Biochemist: How does a binder grip a surface that mixes exposed hydrophobic side chains, a strand with backbone groups to satisfy and a glycine-rich loop? That is the problem posed by this carboxypeptidase regulatory-like domain-containing protein from Cytophagia.

The target is: MKRLLMIVLLAGAAMAMPNEAEAQIFSTKLRLTVLDELGNIVKGAEVALYKTEADYAREENPVQEPMLTDQKGRVTFKKLTPMSYWVVVRKGDKDNAGGGEIVSKLEEGKLNKANVVISDGL

The starting nanobody is: EVQLVESGGGLVQPGGSLTLSCAASGFSISGYNMAWYRQAPGKKRELVAFIDDGGSTTYMDSVKGRFTISRDNAKNSVYLQMNSLRAEDTAVYYCAAAPAWSLERSWGQGTLVTVSS

Backbone model:
């Protein structure tokens, strides 16, 4: 009866795999789906992420180049640090300000998904 | 049905303190991000304080050090402690809730805070 050789794979994995920090960051993603207040998806909305409230308030120093939502109302940001982000979404006169601005800390190594609603502010 | 009911608003003098409460019903706030927003006359609604489902908090700069958001999942409630109040804090304060996977908000009806001598 051959059972259970518990190999401890501890590894000093950092020693065995070059550039592991880059690989983990590469695998953390955020997909945002943009909706209007009626629940319709919004194509062509501009989406930007910021690390801090100050950068968000000034709309300066986005984490990556802003992106436009596709035909399904979606954008995917890749290679993200697993942290919380402030979000600006705009299409025409509508934005997300006052309606939901912060994505919770992203789970490392996953495709994180969230919905964002834009409106004219009331 | 999701309901949020704010209370604790009122008239207070500059430098004073006030505690706002938000009682949730029709759902458990466990697993939800909670926030306080405010809207002053003639202005857009703005985020004041945010608390995620794990208890991590974020504040707008103008209220840091003066306001504290907290949650009590057992009482299904969220609070905003407001200290060192200023005239510019005068607004209707709204509680908001969203599942952790969404930025879509459910809103309360608001409670008025007036800071005036």
């Amino acid at each position: 009866m051959k059972r259970l050789l518990m190999i401890v794979l501890l590894a000093g994995a950092a020693m065995a795999m070059p550039n592991e920090a880059e690989a983990q960051i590469f695998s953390t993603k955020l997909r945002l789906t943009v909706l209007d207040e009626l629940g319709n998806i919004v194509k062509g909305a501009e989406v930007a992420l910021y690390k801090t409230e100050a950068d968000y308030a000034r709309e300066e120093n986005p984490v990556q180049e802003p992106m436009l939502t596709d035909q399904k109302g979606r954008v995917t940001f890749k290679k993200l640090t697993p942290m919380s982000y402030w979000v600006v979404v705009r299409k025409g006169d509508k934005d997300n300000a006052g309606g939901g601005e912060i994505v919770s800390k992203l789970e490392e190594g996953k495709l994180n998904k969230a919905n964002v609603v834009i409106s004219d502010g009331l | 049905e999701v309901q949020l009911v704010e209370s604790g608003g009122g008239l207070v003098q500059p430098g004073g303190s006030l505690t706002l409460s938000c009682a949730a019903s029709g759902f458990s706030i466990s697993g939800y991000n909670m926030a306080w927003y405010r809207q002053a006359p003639g202005k857009k609604r703005e985020l004041v304080a945010f608390i995620d489902d794990g208890g991590s908090t974020t504040y707008m700069d103008s209220v840091k050090g003066r306001f504290t958001i907290s949650r009590d999942n057992a009482k299904n409630s969220v609070y905003l402690q407001m200290n060192s109040l200023r005239a510019e804090d005068t607004a209707v304060y709204y509680c908001a809730a969203a599942p952790a996977w969404s930025l879509e908000r459910s809103w309360g009806q608001g409670t008025l805070v007036t800071v005036s001598s």

Structural biologist: Every structure and binding effect here is computed rather than measured. Numbering is sequential along each chain, not by an antibody scheme, and each step mutates the running best binder.

Biochemist: Tell me whether L103K, in CDR3, affects binding.

Structural biologist: It seems to: predicted binding weakens greatly. The leucine nestles against target G100, E101, I102, V103 and V116, and its backbone hydrogen-bonds to that of target N115. Lysine yields no reliable pose, probably because burying a charge there is costly.

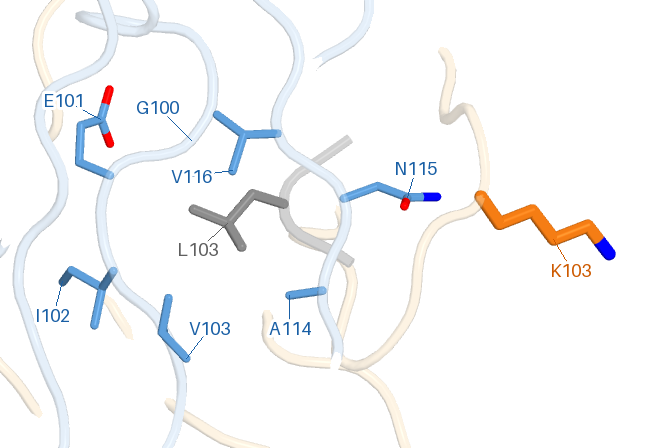
L103K overlaid on the earlier pose near target I102, V103 and V116, with the old side chain gray, the new orange and target residues blue. The close-ups each come from a single predicted structure, whose polar contacts are dashed; the text goes by what most predictions agree on, which may be fewer bonds.

Biochemist: Does S102G/E104N, also in CDR3, give better affinity than the running best?

Structural biologist: No, poorer predicted affinity. Binder S102 grazes target N115, and binder E104 rests on target N115 and V117. The variant cannot be placed confidently. Glycine may loosen the loop, but neither mutation is isolated.

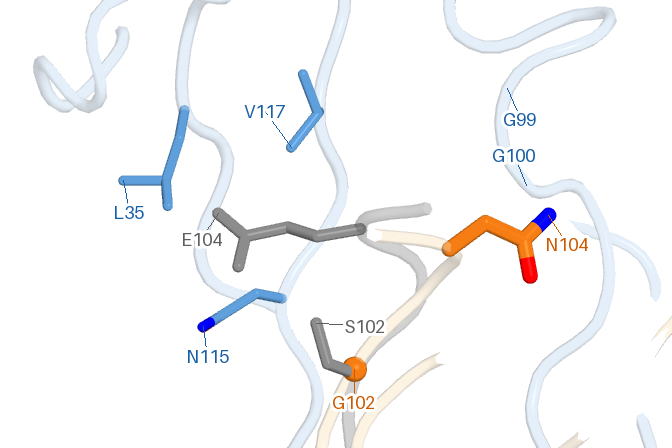
S102G/E104N near target N115 and V117.

Biochemist: What consequence does S102D/L103Y have?

Structural biologist: Modelled binding becomes much weaker, with no dependable pose. Tyrosine may be too bulky for the leucine's niche by target I102 and V116, though the aspartate's charge could contribute.

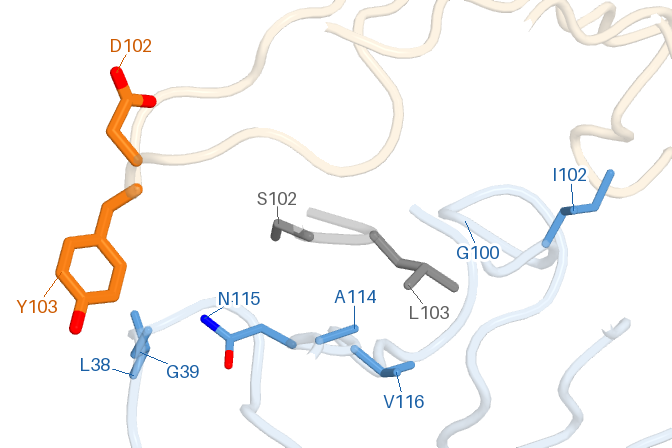
S102D/L103Y overlaid on the earlier pose near target I102, N115 and V116.

Biochemist: Tell me whether E104R affects binding.

Structural biologist: It seems to: predicted binding weakens. Arginine keeps target V117 but leaves N115. Binder L103 also loses target E101 and I102, and binder R45 its hydrogen bond to target G98, so the cost may be indirect.

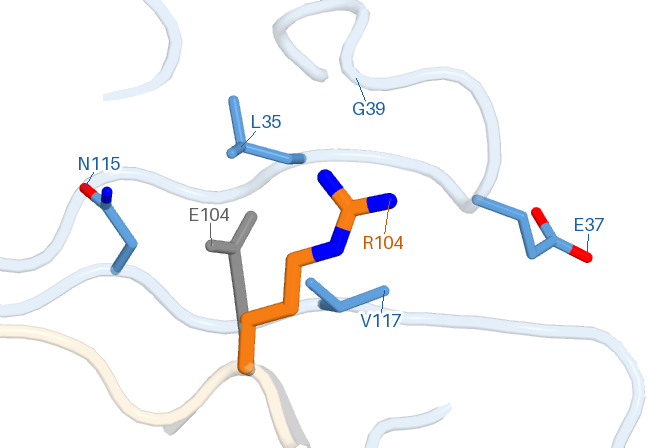
E104R near target N115 and V117.

Biochemist: Does W101Y, in CDR3, give better affinity?

Structural biologist: No, about equal predicted affinity. Either ring only brushes target K113, A114 and N115, so there seems little to lose. The starting design remains the running best.

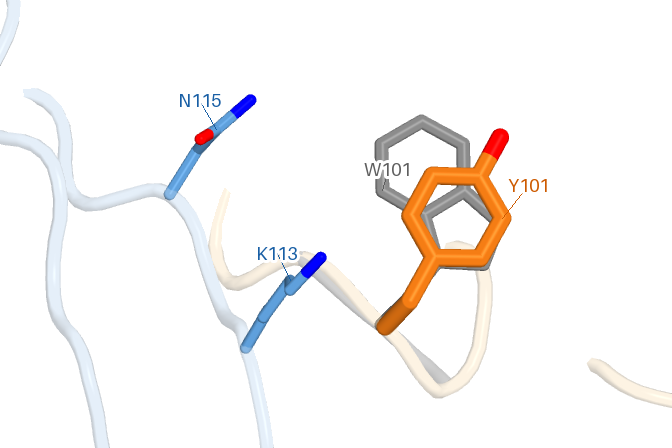
W101Y near target K113 and N115.

Biochemist: What does F50S/W101Y do?

Structural biologist: Computed binding becomes much weaker, and the pose is uncertain. Binder F50, in CDR2, covers target I102, which a small polar serine could hardly do. Since W101Y alone is neutral on this background, F50S is the likely cause.

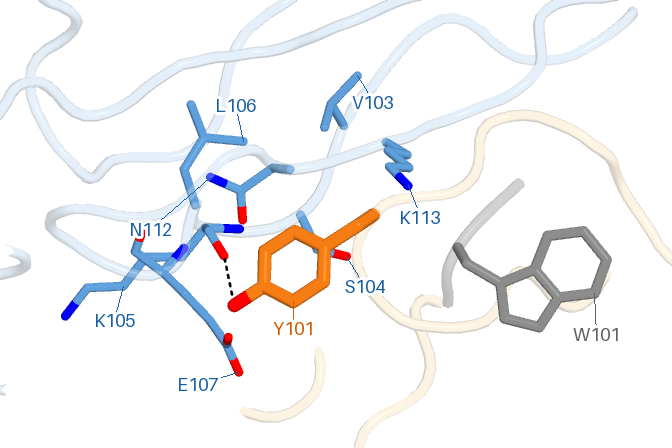
W101Y near target V103, S104 and K113.

Biochemist: Tell me whether R105Y, in CDR3, affects binding.

Structural biologist: It seems to: predicted binding improves greatly, making this the running best. Arginine only skims target G99, G100 and E101, whereas tyrosine lies against G100. Glycine leaves the backbone exposed, which plausibly suits a flat ring.

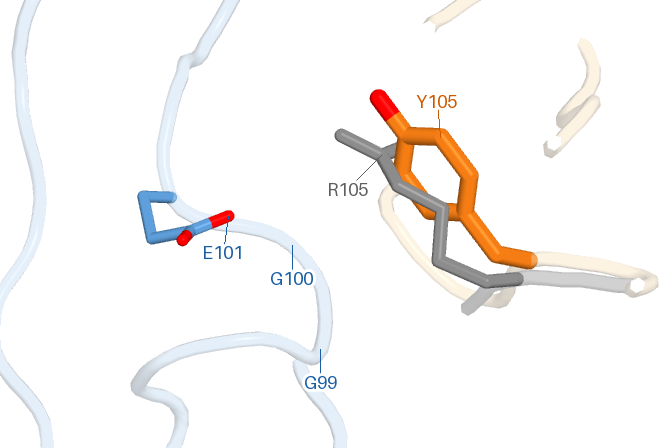
R105Y near target G99, G100 and E101.

Biochemist: Does E104R give better affinity on this new background?

Structural biologist: No, about equal predicted affinity, so it is not kept. The glutamate now hydrogen-bonds to target N115 and touches V117. Arginine retains only V117, suggesting that bond is dispensable.

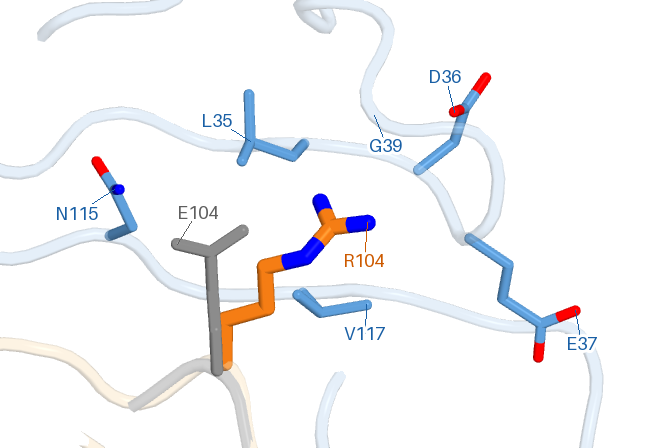
E104R near target E37, N115 and V117.

Biochemist: What consequence does N33V have, in CDR1?

Structural biologist: None; predicted binding is unchanged. A hydrogen bond to target S104 gives way to a glancing contact, and may be worth little where water competes. The running best keeps asparagine.

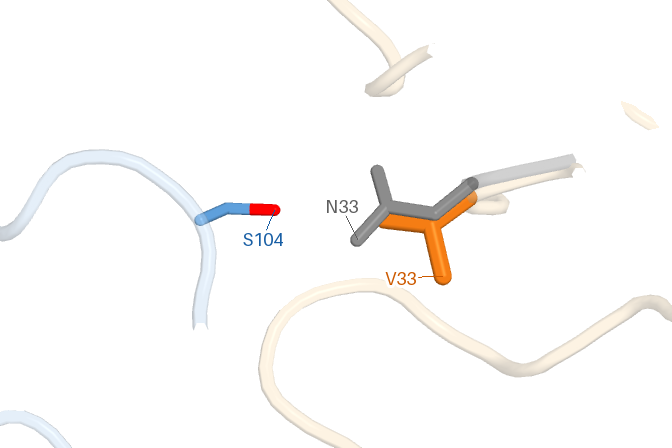
N33V near target S104.

Biochemist: Tell me whether S56N/T58V, in CDR2, affects binding.

Structural biologist: It seems to: modelled binding improves, and both mutations carry forward. Asparagine reaches target K105, where serine had no lasting contact. Valine meets target W86 and I102 as threonine did, but with a methyl replacing the hydroxyl, which may suit those hydrophobic partners. Binder D52 and D61 also gain hydrogen bonds to target K105 and E53, respectively. Neither mutation can be credited alone.

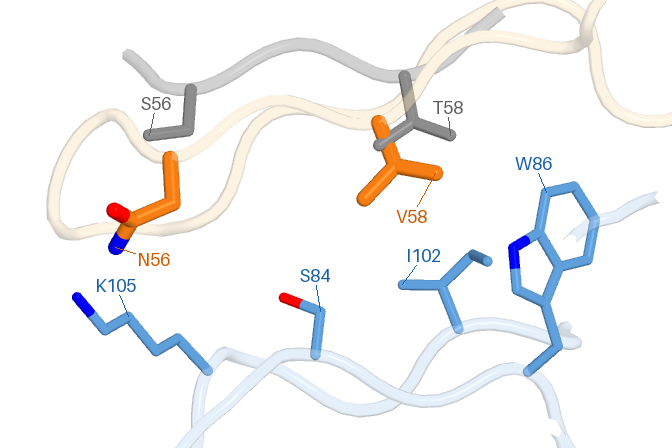
S56N/T58V near target W86, I102 and K105.

Biochemist: Does D52W/W101Y give better affinity?

Structural biologist: No, far poorer predicted affinity. In CDR2, binder position 52 trades its hydrogen bond to the target K105 backbone for contact with I102. Binder W101 by now lies against target V103, S104, L106 and N112 through A114, with a backbone bond to N115, while tyrosine makes only faint contact. Its earlier neutrality may therefore no longer apply, and either mutation could be responsible.

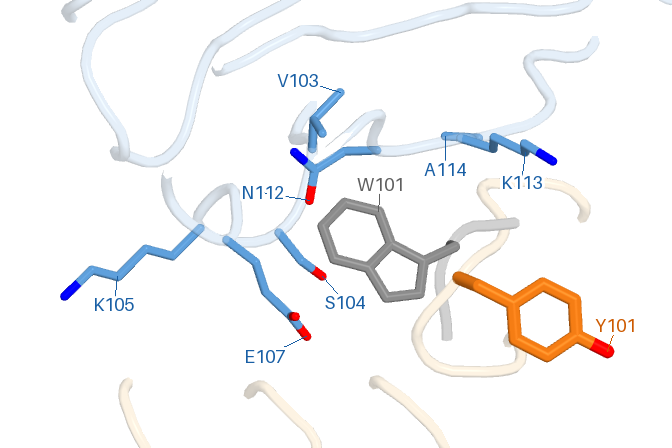
W101Y near target V103, S104, K113 and A114.

Biochemist: What does E104R do to the present running best?

Structural biologist: Predicted binding is unchanged, so glutamate stays. Arginine keeps target V117 and adds hydrogen bonds to the backbone of target D36 and E37, while binder D52 loses its bond to target K105. These changes may cancel.

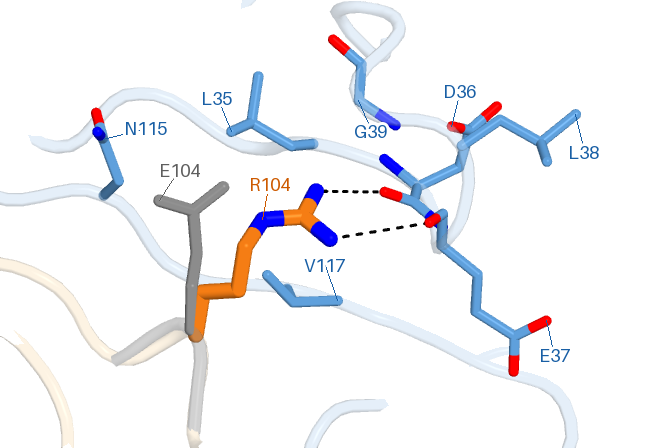
E104R near target D36, E37 and V117.

Biochemist: Tell me whether V58I/L103K affects binding.

Structural biologist: It seems to: predicted binding weakens sharply, with no trustworthy pose. Lysine again replaces the leucine beside target I102 and V116, which probably suffices. That leaves open how isoleucine would fit the valine's place against target W86.

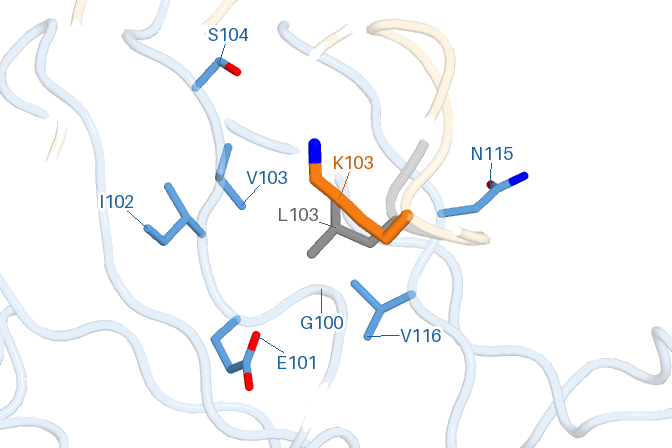
L103K near target G100, I102 and V116.

Biochemist: Does F50Y give better affinity?

Structural biologist: No, poorer computed affinity. The ring still covers target I102, but binder D52 and N56 lose their hold on target K105, despite some gains in CDR3. Accommodating the hydroxyl may shift CDR2.

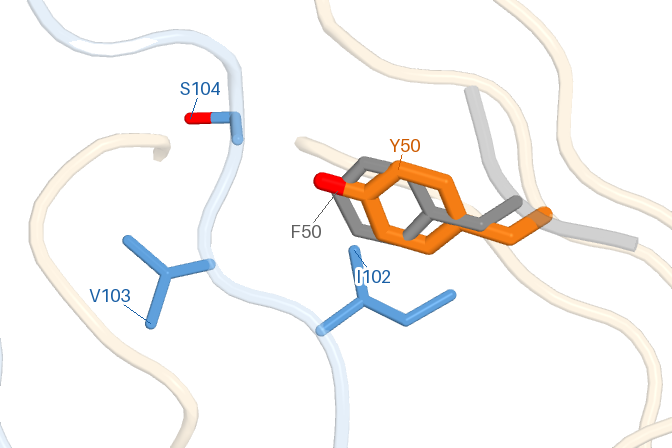
F50Y near target I102, V103 and S104.

Biochemist: What consequence does D52Y/Y59N have, in CDR2?

Structural biologist: Predicted binding becomes weaker. The new tyrosine hydrogen-bonds to target S84 and touches I102, but binder positions 52 and 56 lose their contacts with target K105. Binder position 59 swaps a marginal contact with target W86 for one with E53. The lost K105 contacts may matter, though the mutations cannot be separated.

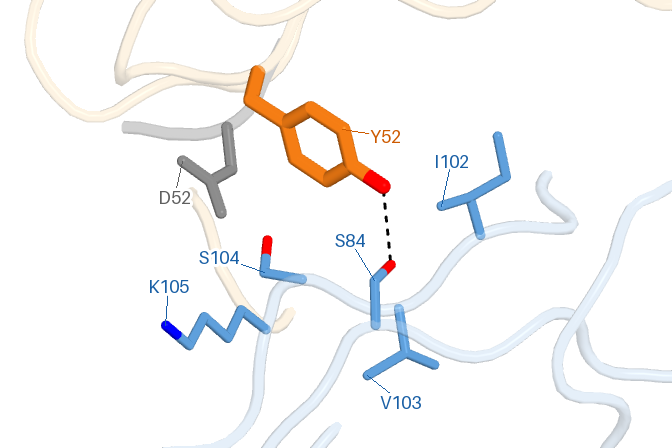
D52Y near target S84, I102 and K105.

Biochemist: Tell me whether V58R/W101V affects binding.

Structural biologist: It seems to: modelled binding weakens. Arginine keeps target W86 and I102 and hydrogen-bonds to S84. Valine makes a backbone bond to target S104 but lacks the tryptophan's broad packing. Either the smaller surface or a charge beside hydrophobic residues could explain it.

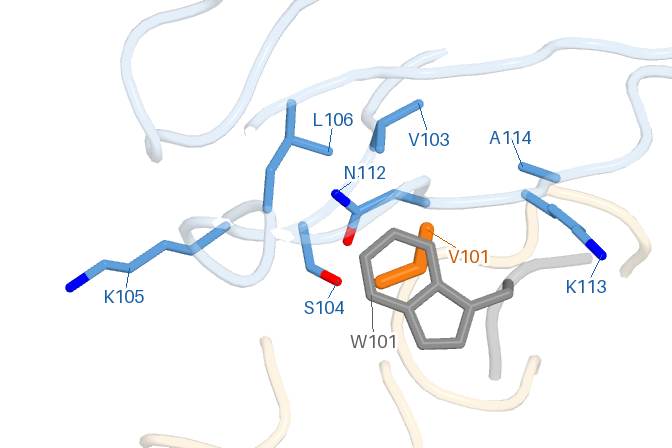
W101V near target S104, L106 and K113.

Biochemist: Does S102L give better affinity than the running best?

Structural biologist: Yes, better predicted affinity, and it is kept. Leucine settles against target N115, which serine scarcely reached. Binder L103 gains target V103 and binder Y105 gains target G99, suggesting a snugger CDR3, although binder N33 and Y37 each lose a hydrogen bond.

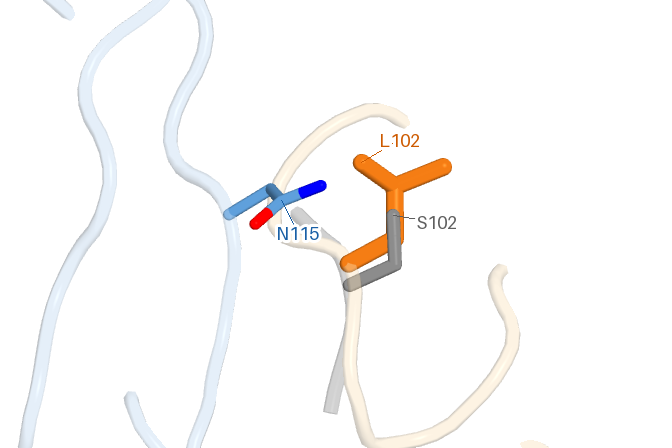
S102L near target N115.

Biochemist: Which design comes out best overall?

Structural biologist: The one carrying S56N/T58V/S102L/R105Y. It has a confidently modelled interface and is predicted to bind far better than the start.

Its sequence is: EVQLVESGGGLVQPGGSLTLSCAASGFSISGYNMAWYRQAPGKKRELVAFIDDGGNTVYMDSVKGRFTISRDNAKNSVYLQMNSLRAEDTAVYYCAAAPAWLLEYSWGQGTLVTVSS

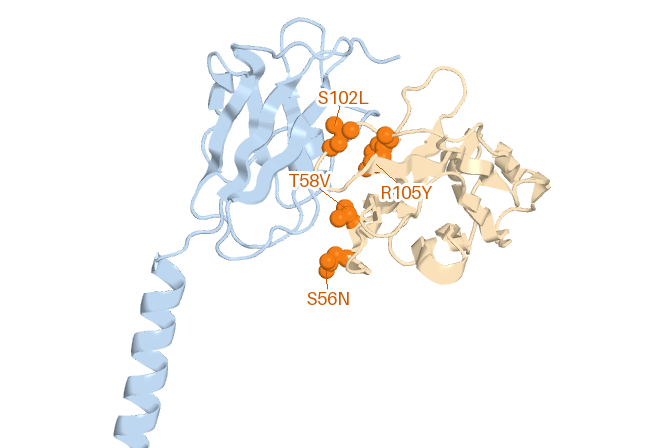
The whole final complex, with the target pale blue, the binder pale orange and side chains that differ from the start as orange spheres.

Biochemist: So what does this target want from a binder?

Structural biologist: The predictions favor a largely hydrophobic CDR3: leucine at 103 against target I102, V103 and V116, tyrosine at 105 over the glycine loop, and leucine at 102 on target N115. Binder W101 and L103 also make backbone bonds to that asparagine. Binder position 104 is more forgiving, though arginine never helps.

Elsewhere they favor phenylalanine at binder position 50 on target I102, and the binder pair N56 and V58, facing target K105 and the W86 and I102 patch, respectively. Framework Y37, R45, L47 and D61 add contacts, but their preferences are untested.

They disfavor lysine at binder position 103 and serine or tyrosine at 50. Tyrosine at 103, large aromatics at 52 and valine at 101 are also suspect, though seen only in paired mutations. Overall, the models seem to reward well-fitted packing more dependably than extra hydrogen bonds.